# Side-chain swaps in a nanobody against a bacterial head-tail adaptor protein

Target, head-tail adaptor protein: MALAAGTLRETVLIEQQQETRNALGETTVAWVPFATRRASVESISYQEQERRKQIGGTGTFVVRCRFVDGITGKMRVKWSSRSDRLLYIASVVERGHRDEHELTCDEKAT

Starting nanobody, numbered sequentially like the target: QVQLVESGGGSVQAGGSLRLSCAASGKIDDFDFMGWFRQAPGKEREGVAALHVIFGNTYYADSVKGRFTVSLDNAKNTVYLQMNSLKPEDTALYYCAAVRLYVYEPLRPSSMDYWGQGTQVTVSA

Predicted complex (target, then binder):
């Protein structure tokens, strides 16, 4: 097991976008909950961020949690245990066989 | 595979109390919601009480508010339903259920993915 319970100290809410139509037929878009998880959240060092850029990668944080079927790169992580900071998912990596996710995220996705 | 095992059912006279337990085979913080549902003879399964496993928000059917309390013991991987002031109308097969995604209506049976086998509660007039 790559994730021990003691390493999952953060609480995160994984959010997805949902489109709805109001009574006037207008499409509205909101971020809505997809799943909650205990997680580890680690910042990526400046040196590693530079290395990733040279090979086409991105990311300022890595979020690790137990497997959640259906996570995509169109979702974001609300870091509920740290002032609801918003981390936008850039890549989703499954570790083990449906054991855990490693999410590379950017905090300032604009 | 996750298994949910209910216990604590039985017979009681109206006004009495029972506590149901639901033990999970895995870690319960893998779920977003866990809860209790019931099915009386000739009726559809209905939501009774649920909670969000991490955030602790609780949800109750109107018919049980103030009488039933859902709670969580993380150390025992167990969800409880404390049923007080029981009425004959509470007679049903009670099920534990869970889901690994955030759902808007945790008291709808269709929101849940994992189900226990049920425990019978019978309330005599």
């Amino acid at each position: 097991m790559a994730l021990a319970a003691g390493t999952l100290r953060e609480t995160v809410l994984i959010e997805q976008q949902q489109e709805t139509r109001n009574a006037l037929g207008e499409t509205t878009v909101a971020w809505v909950p997809f799943a909650t998880r205990r997680a580890s959240v680690e910042s990526i060092s400046y040196q590693e961020q530079e290395r990733r850029k040279q090979i086409g990668g991105t990311g300022t944080f890595v979020v690790r949690c137990r497997f959640v079927d259906g996570i995509t790169g169109k979702m974001r992580v609300k870091w509920s245990s740290r002032s609801d900071r918003l981390l936008y998912i850039a890549s989703v990596v499954e570790r083990g066989h449906r054991d855990e996710h490693e999410l590379t995220c950017d905090e300032k996705a604009t | 595979q996750v298994q949910l095992v209910e216990s604590g059912g039985g017979s009681v006279q109206a006004g009495g109390s029972l506590r149901l337990s639901c033990a999970a085979s895995g870690k319960i913080d893998d779920f977003d919601f866990m809860g209790w549902f019931r099915q009386a003879p000739g009726k559809e399964r209905e939501g009774v009480a649920a909670l969000h496993v991490i955030f602790g928000n609780t949800y109750y059917a109107d018919s049980v508010k103030g009488r039933f309390t859902v709670s969580l013991d993380n150390a025992k991987n167990t969800v409880y339903l404390q049923m007080n002031s029981l009425k004959p109308e509470d007679t049903a097969l009670y099920y534990c259920a869970a889901v690994r995604l955030y759902v808007y209506e945790p008291l709808r049976p269709s929101s849940m993915d994992y189900w226990g086998q049920g425990t019978q509660v019978t309330v005599s007039a």

All structures and binding outcomes below were computed, and none was measured.

## CDR2 and CDR3 along the target's Pro33–Arg37 strand

The first variant combined Ile54Tyr in the binder's CDR2 with Tyr102Leu in CDR3, and it ranked lower than the starting design. Ile54 had rested against the target's Thr36 and Arg37. Tyr102 had packed against the target's Pro33 and made a backbone-to-backbone hydrogen bond with Phe34. The variant could not be placed with confidence, and the starting design remained the reference.

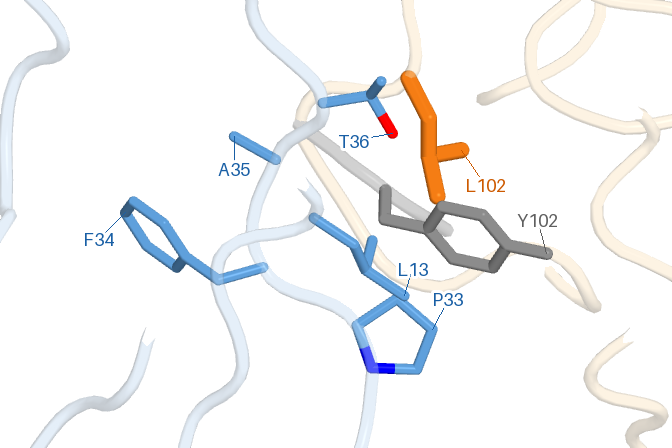
Tyr102Leu near the target's Pro33 and Phe34, with the old side chain gray, the new one orange and target residues blue. Each close-up shows one of several predicted models, with close polar atoms joined by dashes; a bond that most other predictions lack is treated as absent in the text.

His52Asn and Phe55Met, both in CDR2, were together predicted to strengthen binding greatly. Asn52 kept the histidine's hydrogen bond to the target's Thr36 but not its packing. Met55 retained the phenylalanine's contacts with the target's Thr11 and Thr36 and also reached Leu13, while the binder's Asp30 stopped packing against the target's Arg66. A flexible nonpolar chain may have fitted this surface better than a rigid ring, although the pair did not isolate that effect. This variant became the reference.

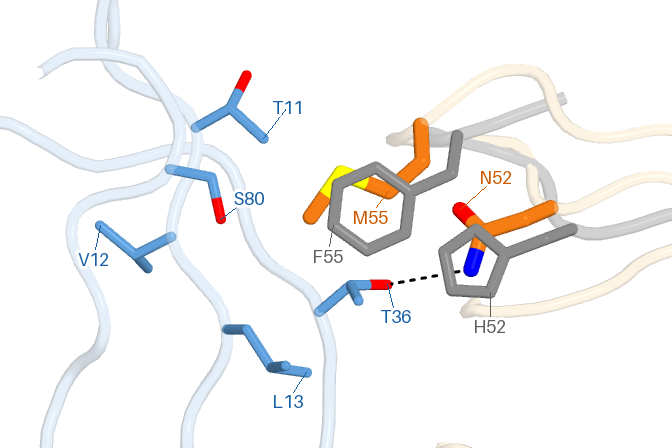
Phe55Met and His52Asn near the target's Thr11, Leu13 and Thr36.

## The Phe34–Arg37 stretch opposite CDR1 and CDR3

With Asp32Tyr in CDR1, predicted affinity decreased sharply. The aspartate had packed against the target's Ala35 and Thr36, hydrogen-bonded to Thr36 and its backbone, and formed a salt bridge with Arg37. Tyrosine brought bulk and removed the charge, which may explain why no reliable pose emerged.

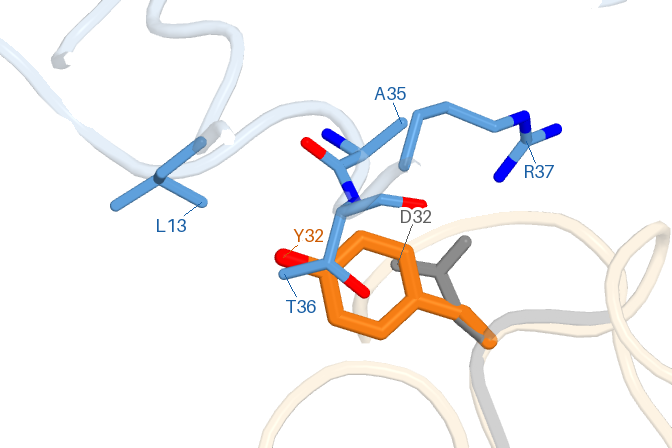
Asp32Tyr, overlaid on the reference pose, near the target's Ala35, Thr36 and Arg37.

Leu101Phe in CDR3 ranked lower than the reference. Both side chains packed against the target's Phe34, but the binder's neighboring Tyr102 lost its own packing on that residue. The larger ring may have crowded a shared surface, so leucine was retained.

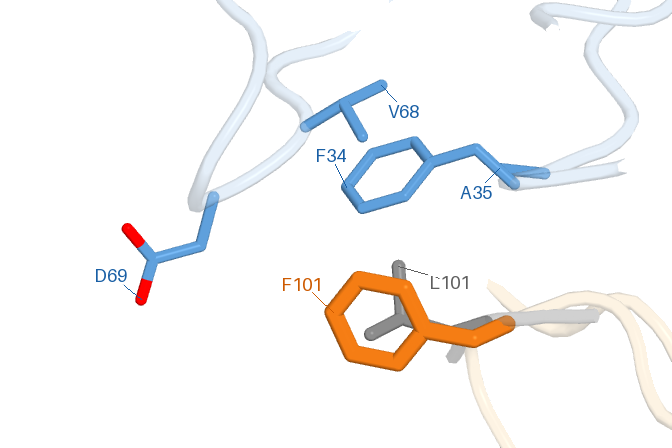
Leu101Phe beside the target's Phe34, Ala35 and Val68.

Asp32Gln was predicted to weaken binding severely, and its placement was uncertain. Glutamine can form hydrogen bonds, but it is longer than aspartate and cannot make the salt bridge to the target's Arg37. Polarity alone therefore seemed insufficient.

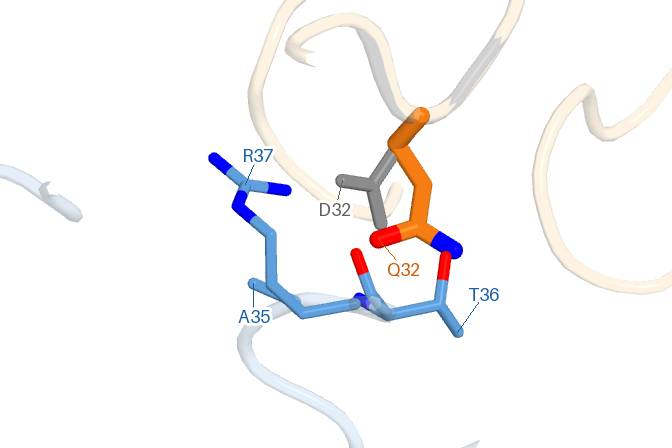
Asp32Gln, overlaid on the reference pose, near the target's Thr36 and Arg37.

The Asp32Val variant was far less likely to bind, by the model, and had no dependable pose. Valine is close to aspartate in size but offers neither charge nor side-chain hydrogen bonding to the target's Thr36 and Arg37. Taken together, the swaps here suggested a need for a short, acidic side chain, and Asp32 stayed.

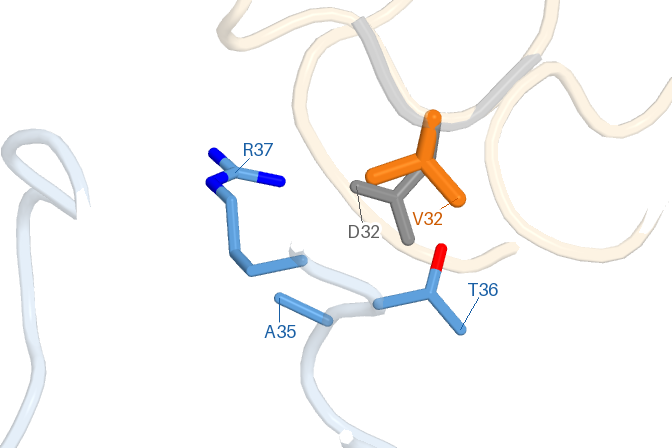
Asp32Val, overlaid on the reference pose, facing the target's Ala35, Thr36 and Arg37.

## CDR3 at Pro33 and Phe34

Tyr102Leu, this time alone, gave a much lower predicted affinity. In the reference, the tyrosine lay against the target's Pro33 and Phe34 while its backbone bonded to that of Phe34. Leucine has the same backbone groups, yet the variant lacked a confident fit. Aromatic rings stack well on proline, and such packing may have held the loop in place.

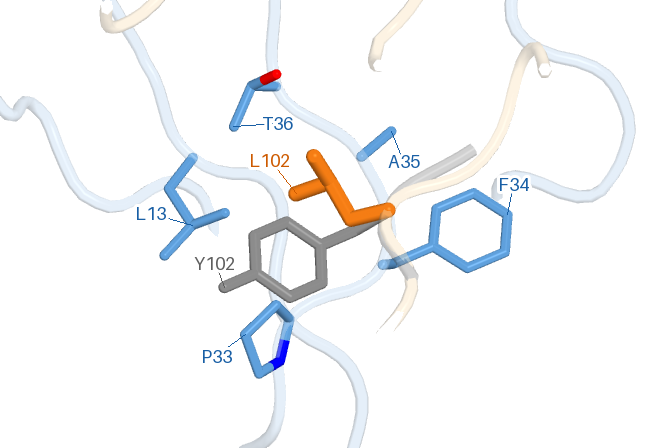
Tyr102Leu, overlaid on the reference pose, beside the target's Pro33 and Phe34.

Tyr102Val also ranked far lower, again without a convincing pose. Valine is nonpolar and favors extended backbones, but it has much less surface to lay across the target's Pro33 and Phe34. The result supported a role for the ring, and tyrosine was kept.

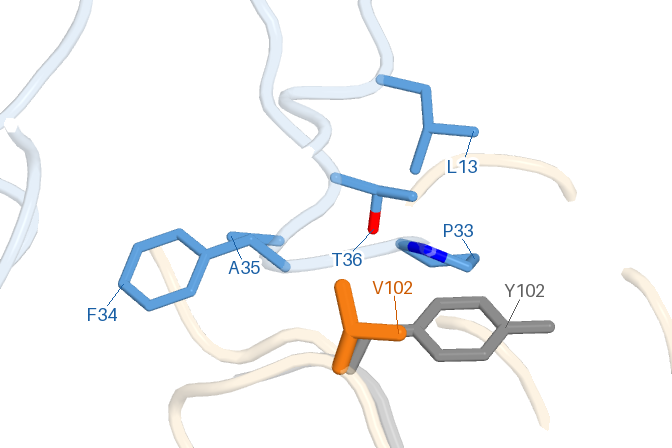
Tyr102Val, overlaid on the reference pose, near the target's Pro33 and Phe34.

Predicted affinity fell steeply when Leu101Phe was paired with Tyr104Leu in CDR3. The binder's Leu101 had touched the target's Phe34, and its Tyr104 had touched Pro33, whereas the variant could not be positioned reliably. Leu101Phe alone had cost less, which suggested that losing the ring at 104 added to the penalty.

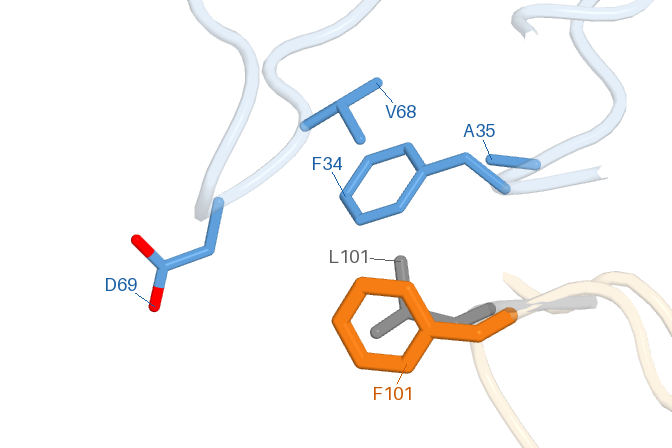
Leu101Phe near the target's Phe34 and Val68.

## Arg66, Thr36 and the surrounding surface

Asp30Tyr in CDR1 and Leu101Asp in CDR3 together ranked far below the reference. Asp30 had only grazed the target's Arg37 and Arg66, and Leu101 had packed against Phe34. The pair removed an acid near basic residues and put one beside a nonpolar ring. Either change could have accounted for the absence of a confident pose.

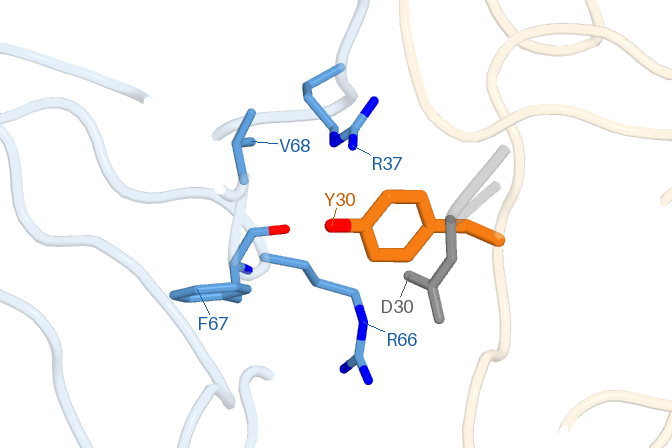
Asp30Tyr, overlaid on the reference pose, near the target's Arg37 and Arg66.

The CDR2 swaps Asn52His and Met55His were predicted to weaken binding greatly. Asn52 had hydrogen-bonded to the target's Thr36, and Met55 had spanned Thr11, Leu13 and Thr36, but the variant's position was unresolved. The starting design had accommodated His52, so a polar ring replacing the nonpolar chain at 55 was the likelier cause.

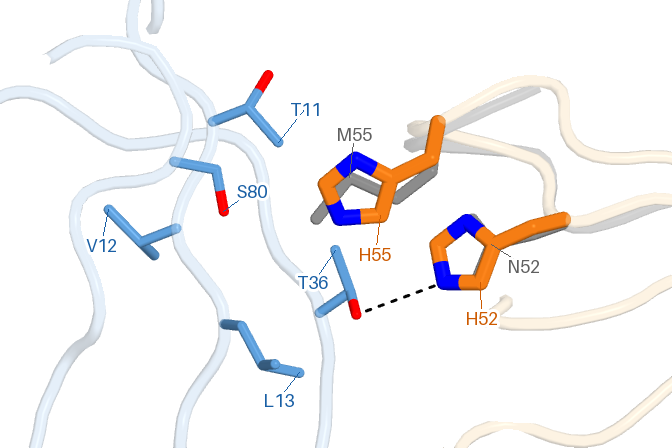
Met55His and Asn52His near the target's Thr11, Leu13 and Thr36.

Leu101Ile with Tyr104Thr made the nanobody much less likely to bind, by the model. Ile101 only brushed the target's Phe34, where leucine had packed, and Thr104 made no lasting contact in place of the tyrosine's packing on Pro33. Both new side chains branch close to the backbone and may have lacked the reach. Neither swap was kept.

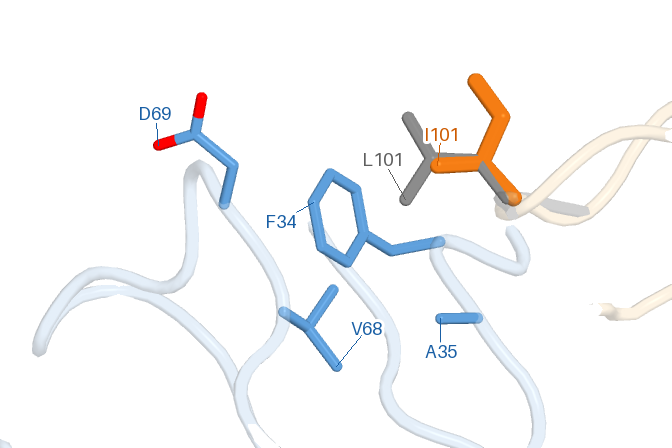
Leu101Ile beside the target's Phe34 and Ala35.

For Lys27Arg in CDR1 with Tyr102Phe in CDR3, predicted affinity increased. Lys27 had made no stable contact in the reference, whereas Arg27 packed against the target's Arg66 despite their like charges, an arrangement that flat guanidinium groups can tolerate. Phe102 preserved the packing on the target's Pro33 and the backbone bond to Phe34, though not the packing on Phe34. The tyrosine hydroxyl thus appeared dispensable, but the gain could not be assigned to either swap. The pair was carried forward as the reference.

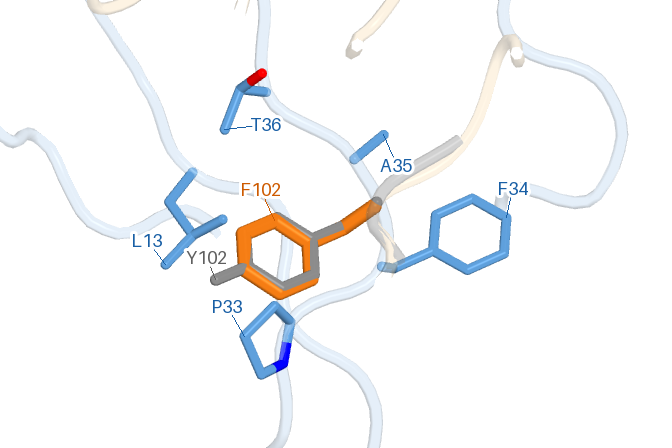
Tyr102Phe beside the target's Pro33 and Phe34.

Asn52His, which restored the original CDR2 residue, ranked higher still and gave a new reference. The histidine packed against the target's Thr36 instead of hydrogen-bonding to it. The binder's Asp32 lost its packing and a hydrogen bond at Thr36, and its Met55 lost contact with the target's Thr11, so the contacts did not readily explain the gain. The result did suggest that Met55, more than Asn52, lay behind the earlier CDR2 improvement.

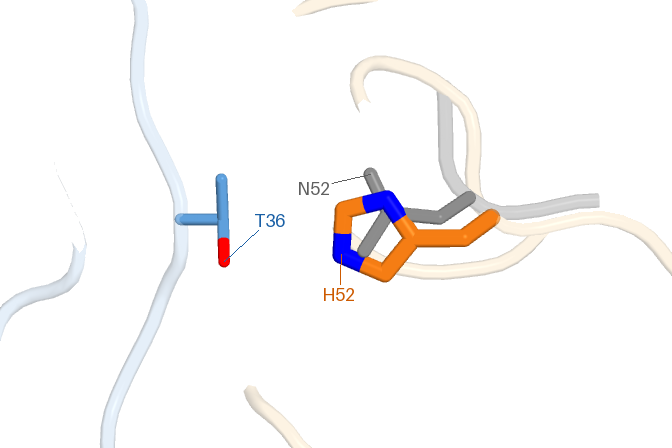
Asn52His next to the target's Thr36.

## CDR2 and CDR3 along Pro33–Arg38

Ile54Trp in CDR2 combined with Leu101Ile in CDR3 had a far lower predicted affinity. Ile54 had lain across the target's Thr36, Arg37 and Arg38, and Leu101 against Phe34, but the variant had no trustworthy pose. Tryptophan may have been too large, or isoleucine the poorer shape at 101. The pair did not distinguish these possibilities.

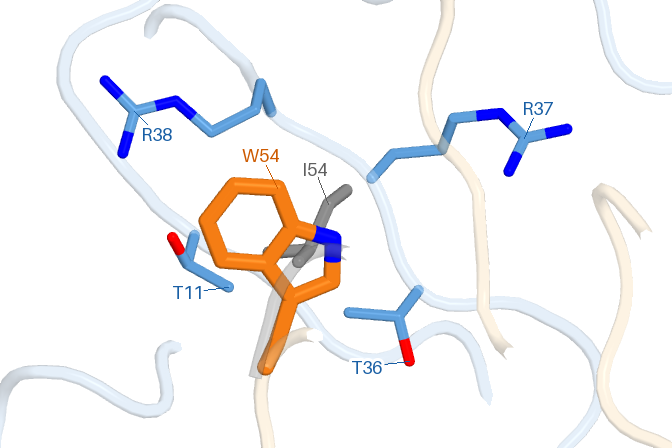
Ile54Trp near the target's Thr36, Arg37 and Arg38.

Met55Gln in CDR2 and Phe102Arg in CDR3 were jointly predicted to weaken binding substantially. Met55 had packed against the target's Thr36, and Phe102 against Pro33 and Phe34, with a backbone bond to the latter. Both swaps put polar groups at packing sites, a plausible reason why the variant found no confident placement.

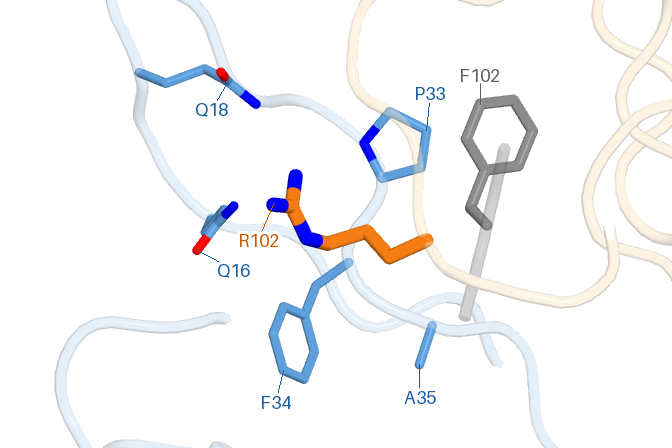
Phe102Arg near the target's Pro33, Phe34 and Ala35.

Leu101Gly ranked much lower than the reference. Leucine's packing on the target's Phe34 gave way to marginal contact with Phe34 and Ala35. The binder's Arg100 also lost its backbone hydrogen bond to the target's Arg37, and its Asp30 lost packing against Arg66. Removing the side chain may have loosened CDR3 and shifted the surrounding interface, so Leu101 was retained.

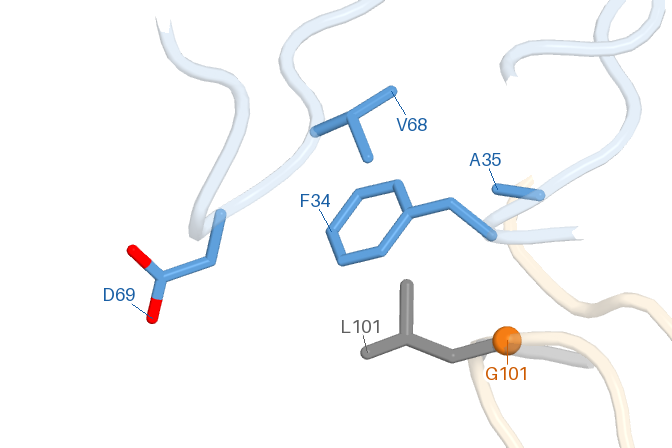
Leu101Gly beside the target's Phe34 and Ala35.

## The whole interface

The best design was the reference obtained by restoring His52. It differed from the start by Lys27Arg, Phe55Met and Tyr102Phe, ranked far higher, and had a confidently predicted interface.

Final nanobody: QVQLVESGGGSVQAGGSLRLSCAASGRIDDFDFMGWFRQAPGKEREGVAALHVIMGNTYYADSVKGRFTVSLDNAKNTVYLQMNSLKPEDTALYYCAAVRLFVYEPLRPSSMDYWGQGTQVTVSA

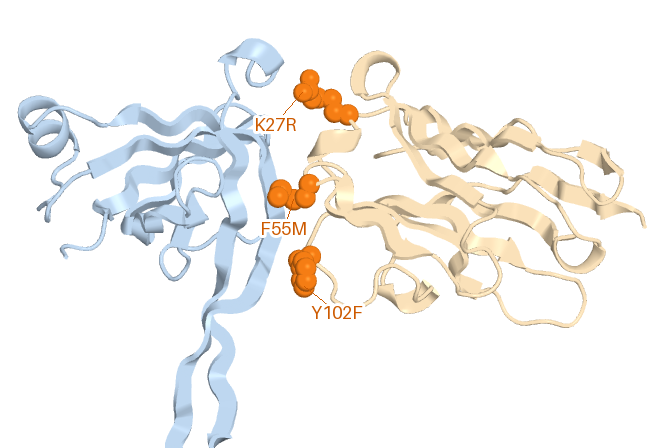
The final complex, with the target pale blue, the binder pale orange and side chains that differ from the start shown as orange spheres.

The predictions favored a binder that followed the target's Pro33–Arg38 strand, with backbone hydrogen bonds from binder positions 30 and 100 to Arg37 and from 102 to Phe34. The clearest side-chain preferences were aspartate at 32 against the target's Thr36 and Arg37, leucine at 101 against Phe34, and an aromatic ring at 102 over Pro33. In CDR2, histidine was preferred to asparagine at 52, and nonpolar Ile54 and Met55 covered the target's Thr36. The binder's Asp30 formed a salt bridge with the target's Arg66, with its Arg27 packed alongside, although neither was tested alone.

The predictions argued against neutral residues at 32, aliphatic residues at 102, and either enlarging or removing the side chain at 101. Bulky rings at 54, polar residues at 55 and the loss of Asp30 or Tyr104 were also disfavored, but only in paired swaps, so those cautions were less certain.